Target, odorant binding protein 15 from Cerambycinae: MKPVLVFLCAIVVGITGQNRRIVEEQNLHHIHDACQADPATNADHELLHNLAANIDNPQVGAHMLCESKGVGLQKPNGELDPETIRSKLTVFIDDPAKVDKLIKECAIQKNTPEKTAIYLFMCMDKEGVTYFHEF

Starting design, a 78-residue minibinder: MEEYYELARRYLRQRKRVQRRAAEYMAAAAEGASEEEELELIRDQIELIILYLMVELLRRYYQYHYHYHYHYHYHHHQ

The binder's two helices lay along a site that began with the target's Lys2 and a hydrophobic helical stretch of Leu5, Leu8, Ile11, Val12 and Ile15. The site continued through a more polar surface around Asn19, Ile22, Glu25, Gln26 and His29, and took in Thr130, His133 and Phe135 near the target's C-terminus.

All structures and outcomes here were computed from models of the interface, not measured. Each trial was compared with the template, the best design up to that point.

## Trial 1: Tyr66→Ile

Tyr66, on the binder's second helix, rested against the target's His133. With isoleucine there, predicted binding was unchanged, and the template stayed. Ile66 touched both His133 and Phe135, suggesting that a branched hydrocarbon could stand in for the ring.

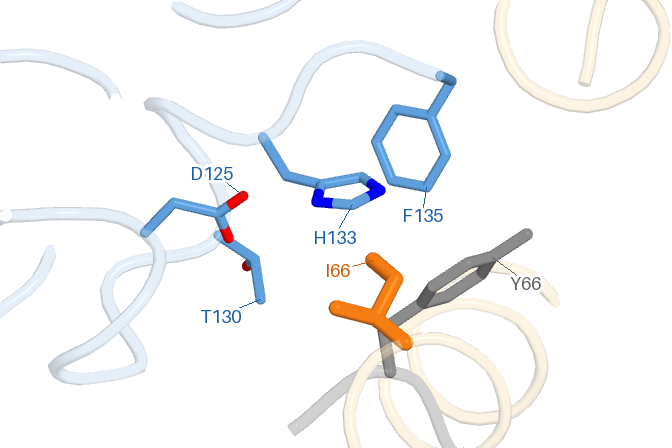
Tyr66→Ile, with the old side chain in gray, the new in orange, and target residues Asp125, Thr130, His133 and Phe135 in blue. Dashes in these pictures mark polar contacts in a single prediction; some don't hold up in repeat predictions, and the text doesn't count them.

## Trial 2: Gln63→Ile

Gln63, on the binder's second helix, lay against the target's Thr130 and hydrogen-bonded to it. The isoleucine variant scored above the template and replaced it. Ile63 gave up the hydrogen bond and only grazed Thr130, so its own contacts did not explain the gain. Changes elsewhere may have contributed: binder Glu56 formed a salt bridge with target Arg21, and binder Leu12 reached target Val23.

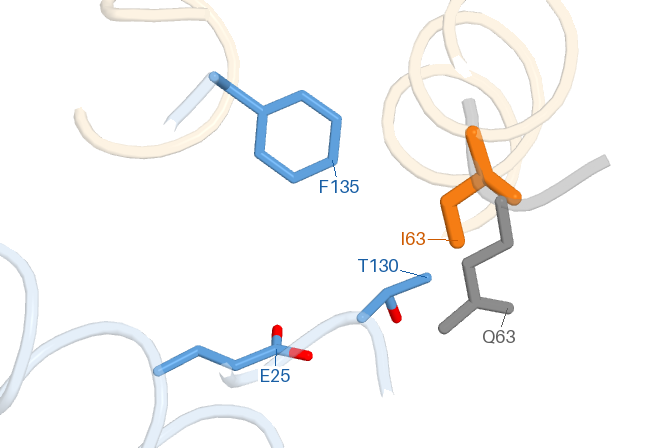
Gln63→Ile beside target Glu25, Thr130 and Phe135.

## Trial 3: Tyr5→Leu

Tyr5, early in the binder's first helix, leaned on the target's His29. Leucine reduced predicted binding and was dropped. Leu5 still met His29, but the salt bridge from binder Glu56 to target Arg21 disappeared. A flat aromatic ring may have suited the histidine better than a branched chain did.

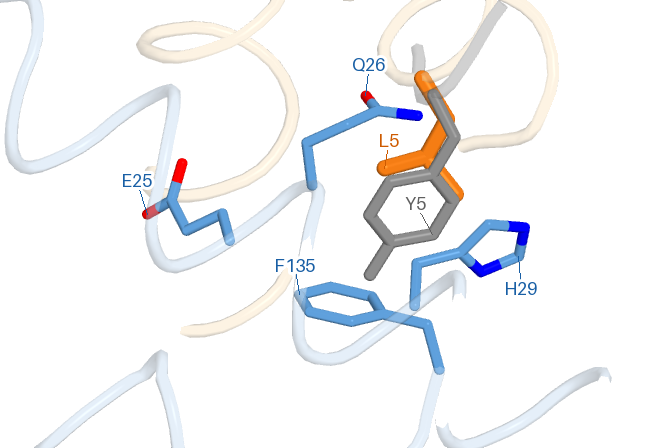
Tyr5→Leu with target Glu25, Gln26, His29 and Phe135.

## Trial 4: Arg15→Lys

Arg15, on the binder's first helix, hydrogen-bonded to the target's Thr16 and touched Asn19. Lysine left predicted binding about the same, so arginine stayed. Lys15 contacted both residues without the hydrogen bond, which suggested that this bond added little.

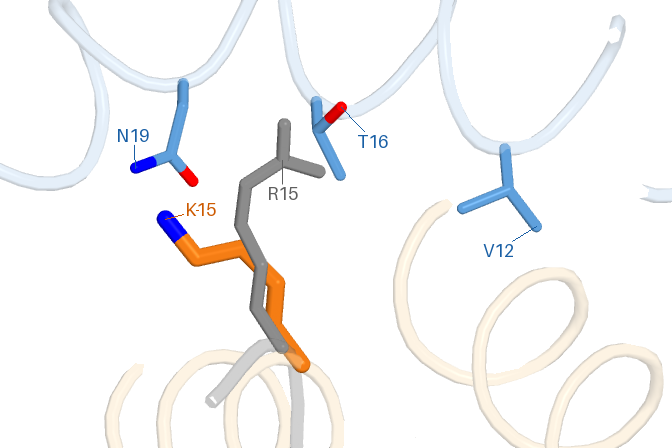
Arg15→Lys near target Val12, Thr16 and Asn19.

## Trial 5: Tyr5→Lys

This edit returned to the binder tyrosine lying against the target's His29. By the model, the lysine variant was less likely to bind, and it was discarded. Lys5 kept the His29 contact, but the Glu56 salt bridge was lost again, as was binder Leu12's contact with target Val23. Since leucine had also fallen short, the missing ring seemed a likelier cause than the added charge.

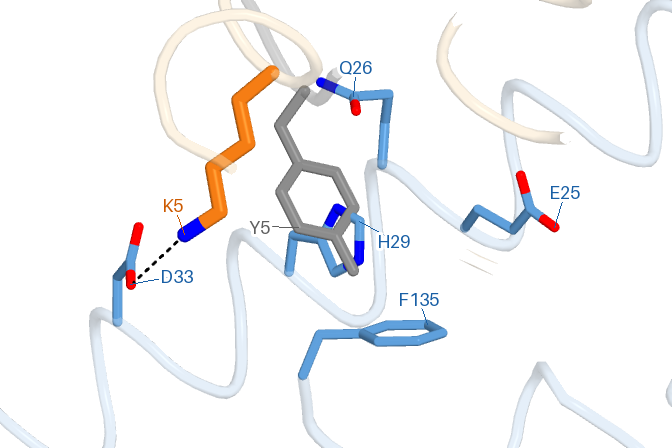
Tyr5→Lys with target Glu25, Gln26, His29, Asp33 and Phe135.

## Trial 6: Tyr52→His

From the binder's second helix, Tyr52 covered the target's Ile15 and Gln18. The histidine variant scored below the template and was set aside. His52 retained Ile15 but no longer reached Gln18. The smaller, more polar ring probably covered this partly hydrophobic patch less well.

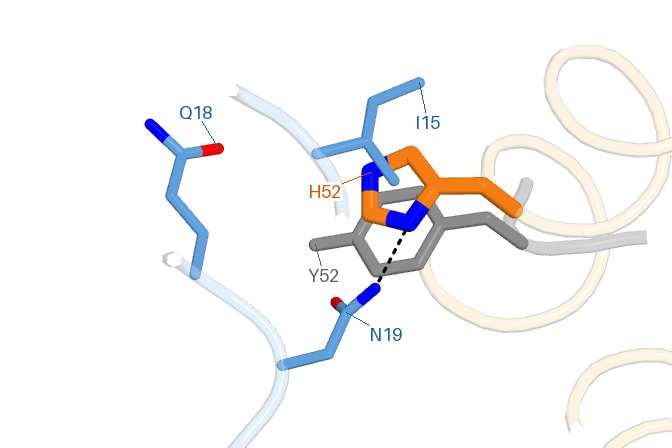
Tyr52→His beside target Ile15, Gln18 and Asn19.

## Trial 7: Tyr70→Gln

Tyr70, late in the binder's second helix, only brushed the target's Lys126. Glutamine made no appreciable difference to predicted binding and was not adopted. Gln70 had no lasting contact with the target, so the original touch had probably been worth little.

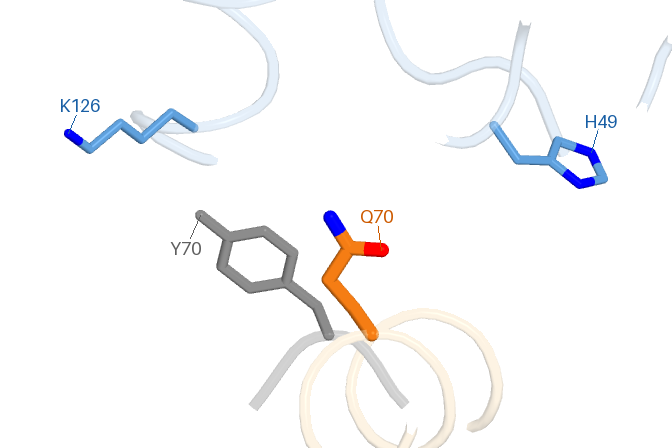
Tyr70→Gln with target His49 and Lys126.

## Trial 8: Arg15→Ser

The binder's Arg15 still lay against target Asn19, hydrogen-bonded to Thr16. Serine was predicted to boost binding greatly, and this design became the template. Ser15 hydrogen-bonded to Asn19. Along the same helix, binder Tyr11 gained a hydrogen bond to the backbone of target Ile15, and binder Tyr5 and Ala8 met target Gln26, though Leu12 left it. Given that lysine had been neutral, replacing a long cationic chain with a short polar one may have let the helix seat better.

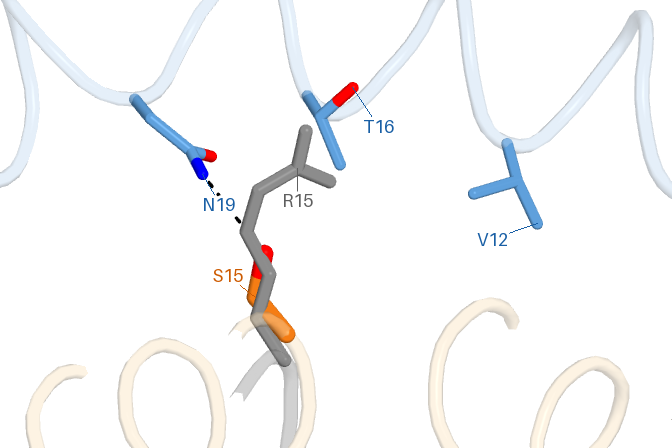
Arg15→Ser near target Val12, Thr16 and Asn19.

## Trial 9: Tyr68→Phe

Tyr68, on the binder's second helix, had no persistent partner on the target. The phenylalanine variant scored level with the template, which was retained. Phe68 found no partner either, so the deleted hydroxyl apparently played no part in recognition.

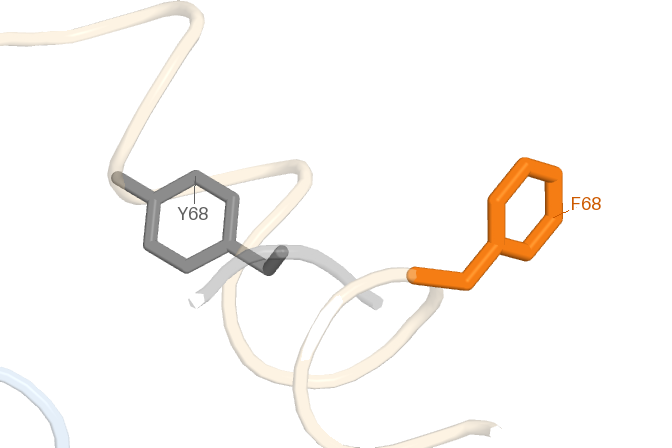
Tyr68→Phe, with the old binder overlaid on the new pose and no target residue near enough to draw.

## Trial 10: Gln78→Val

The binder's last residue, Gln78, sat in a loop without regular target contact. Predicted binding was unchanged with valine, and the edit was left behind. Val78 likewise stayed off the target. A salt bridge between binder Glu38 and target Lys2 vanished at no evident cost.

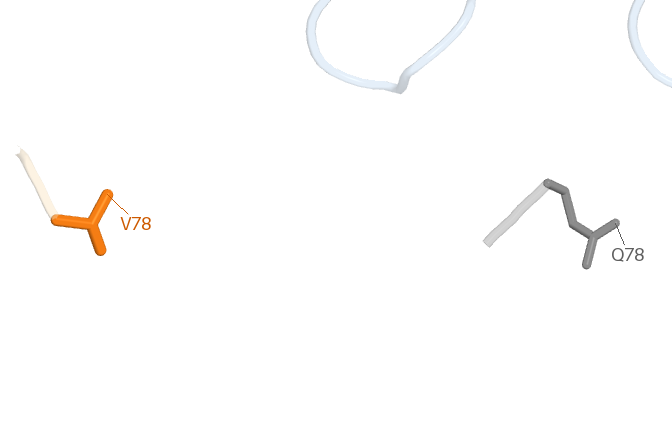
Gln78→Val, shown by superimposing the old binder on the new pose, with no target residue close by.

## Trial 11: Tyr72→Glu

Tyr72, toward the end of the binder's second helix, did not consistently touch the target. Glutamate was expected neither to help nor to hurt, and the template stood. Glu72 also engaged nothing, presumably leaving its charge to the solvent.

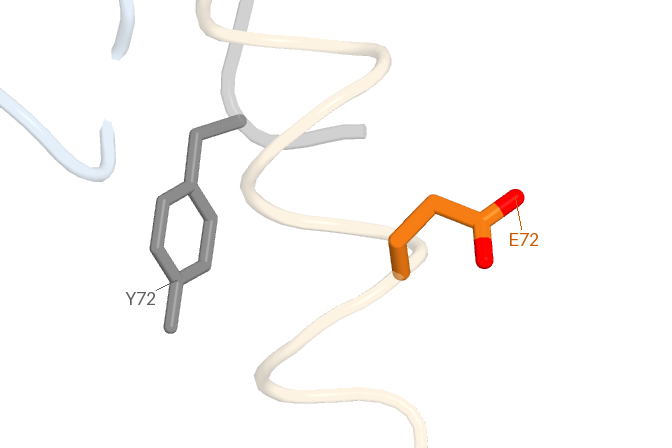
Tyr72→Glu, with the old binder laid over the new pose and no target residue in drawing range.

## Trial 12: Ile49→Tyr

Ile49, midway along the binder's second helix, nestled against the target's Ile11 and Val12. Tyrosine was predicted to diminish binding sharply and was rejected. Tyr49 held no stable contact and the binder shifted position, forming some new contacts but losing the hydrogen bond from its Tyr11 to the backbone of target Ile15. The bulky, polar-tipped ring probably could not fit where isoleucine had met the hydrophobic surface.

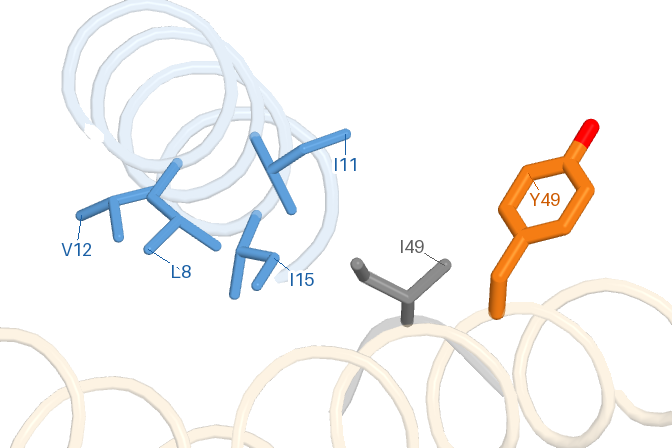
Ile49→Tyr with target Leu8, Ile11, Val12 and Ile15.

## Trial 13: His75→Trp

His75, near the binder's C-terminus, lacked any settled contact with the target. With tryptophan the design scored about the same, so histidine remained. Trp75 also stayed clear, and its larger ring seemed to have nothing to cover.

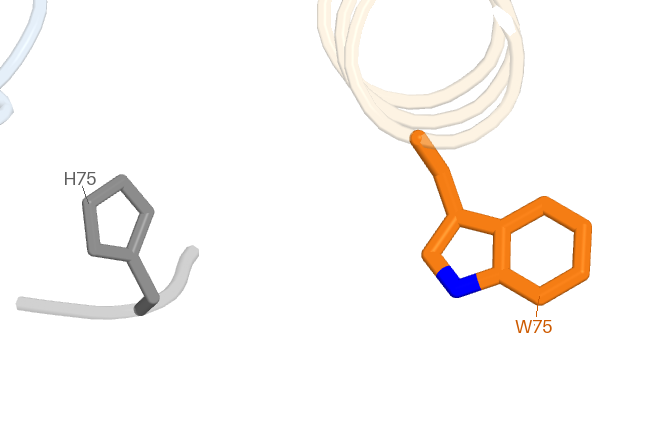
His75→Trp, with the old binder superimposed on the new pose and no target residue near enough to show.

## Trial 14: Ala8→Gln

Ala8, on the binder's first helix, touched the target's Gln26. Glutamine improved predicted binding and was carried into the template. Gln8 lay against Ile22 and Gln26 and hydrogen-bonded to both Glu25 and Gln26. Further off, binder Arg59 gained contact with target Phe135 and a hydrogen bond to the backbone of Thr130. Glutamine likely suited this mixed surface because its carbon stem could cover isoleucine while its amide paired with polar neighbors.

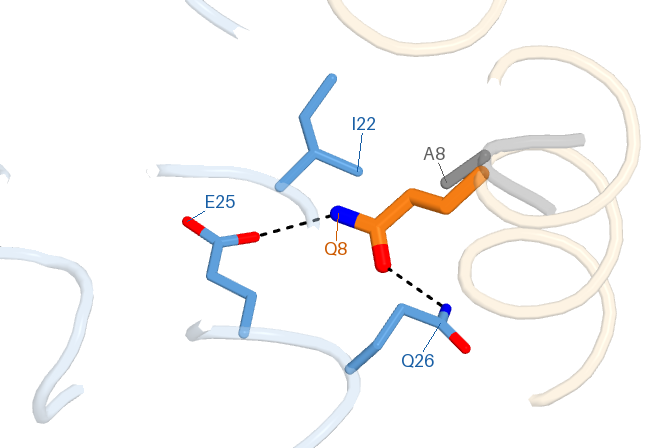
Ala8→Gln among target Ile22, Glu25 and Gln26.

## Trial 15: Gln45→Met

Gln45, on the binder's second helix, contacted the target's Leu8 and Val12. The methionine variant was about as likely to bind, by the model, and was not kept. Met45 added Leu5 and Cys9 to those partners. The contacts did not explain why this wider hydrophobic coverage brought no gain.

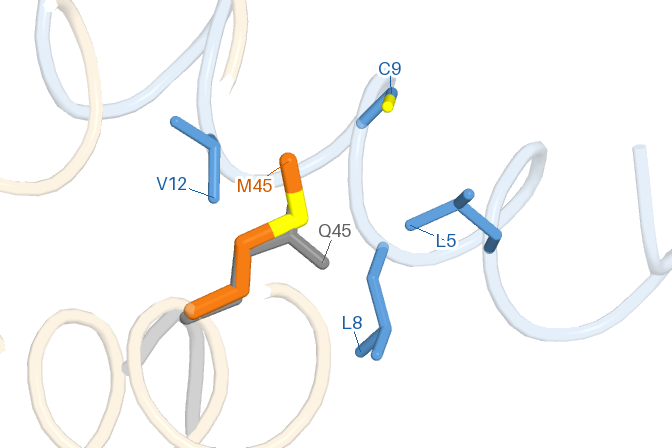
Gln45→Met against target Leu5, Leu8, Cys9 and Val12.

## Trial 16: Ala22→Leu

Ala22, on the binder's first helix, made no sustained contact with the target. Leucine left predicted binding unchanged, and the template kept alanine. Leu22 reached target Cys9, but binder Glu38 lost its hold on target Lys2 and Leu5, so gain and loss may have canceled.

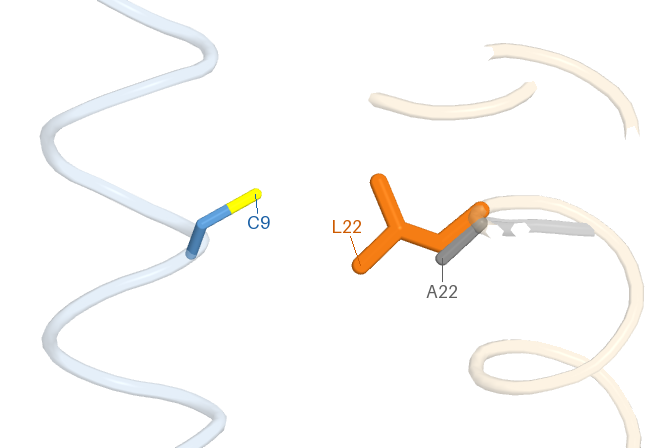
Ala22→Leu beside target Cys9.

## The final design

The best design carried Gln63→Ile, Arg15→Ser and Ala8→Gln. It scored far above the starting design, and its interface was predicted with confidence.

Final sequence: MEEYYELQRRYLRQSKRVQRRAAEYMAAAAEGASEEEELELIRDQIELIILYLMVELLRRYYIYHYHYHYHYHYHHHQ

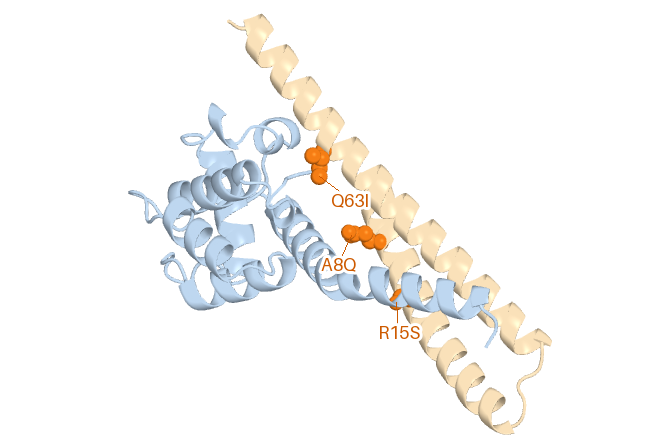
The final complex, with the target in pale blue, the binder in pale orange and the side chains that differ from the start as orange spheres.

## What the target wants

Along the target's hydrophobic stretch, the predictions favored a compact aliphatic residue at binder position 49, against Ile11 and Val12, and tyrosine at 52, over Ile15 and Gln18. Binder Leu41, Ile42 and Leu48 lined the same stretch but were not varied.

On the more polar surface, the models favored tyrosine at binder position 5 against His29, glutamine at 8 bonding to Glu25 and Gln26, and a small serine at 15 bonding to Asn19. Near Thr130 and Phe135, both of which it touched in the final model, isoleucine was preferred to glutamine at 63. Binder Arg59, also untested, linked that region to Glu25.

The predictions argued against a bulky ring at binder position 49, a smaller polar ring at 52, loss of the ring at 5, and a long cationic chain at 15. Extra hydrophobic contact from 22 or 45 brought no predicted benefit, nor did any edit tried from position 66 onward.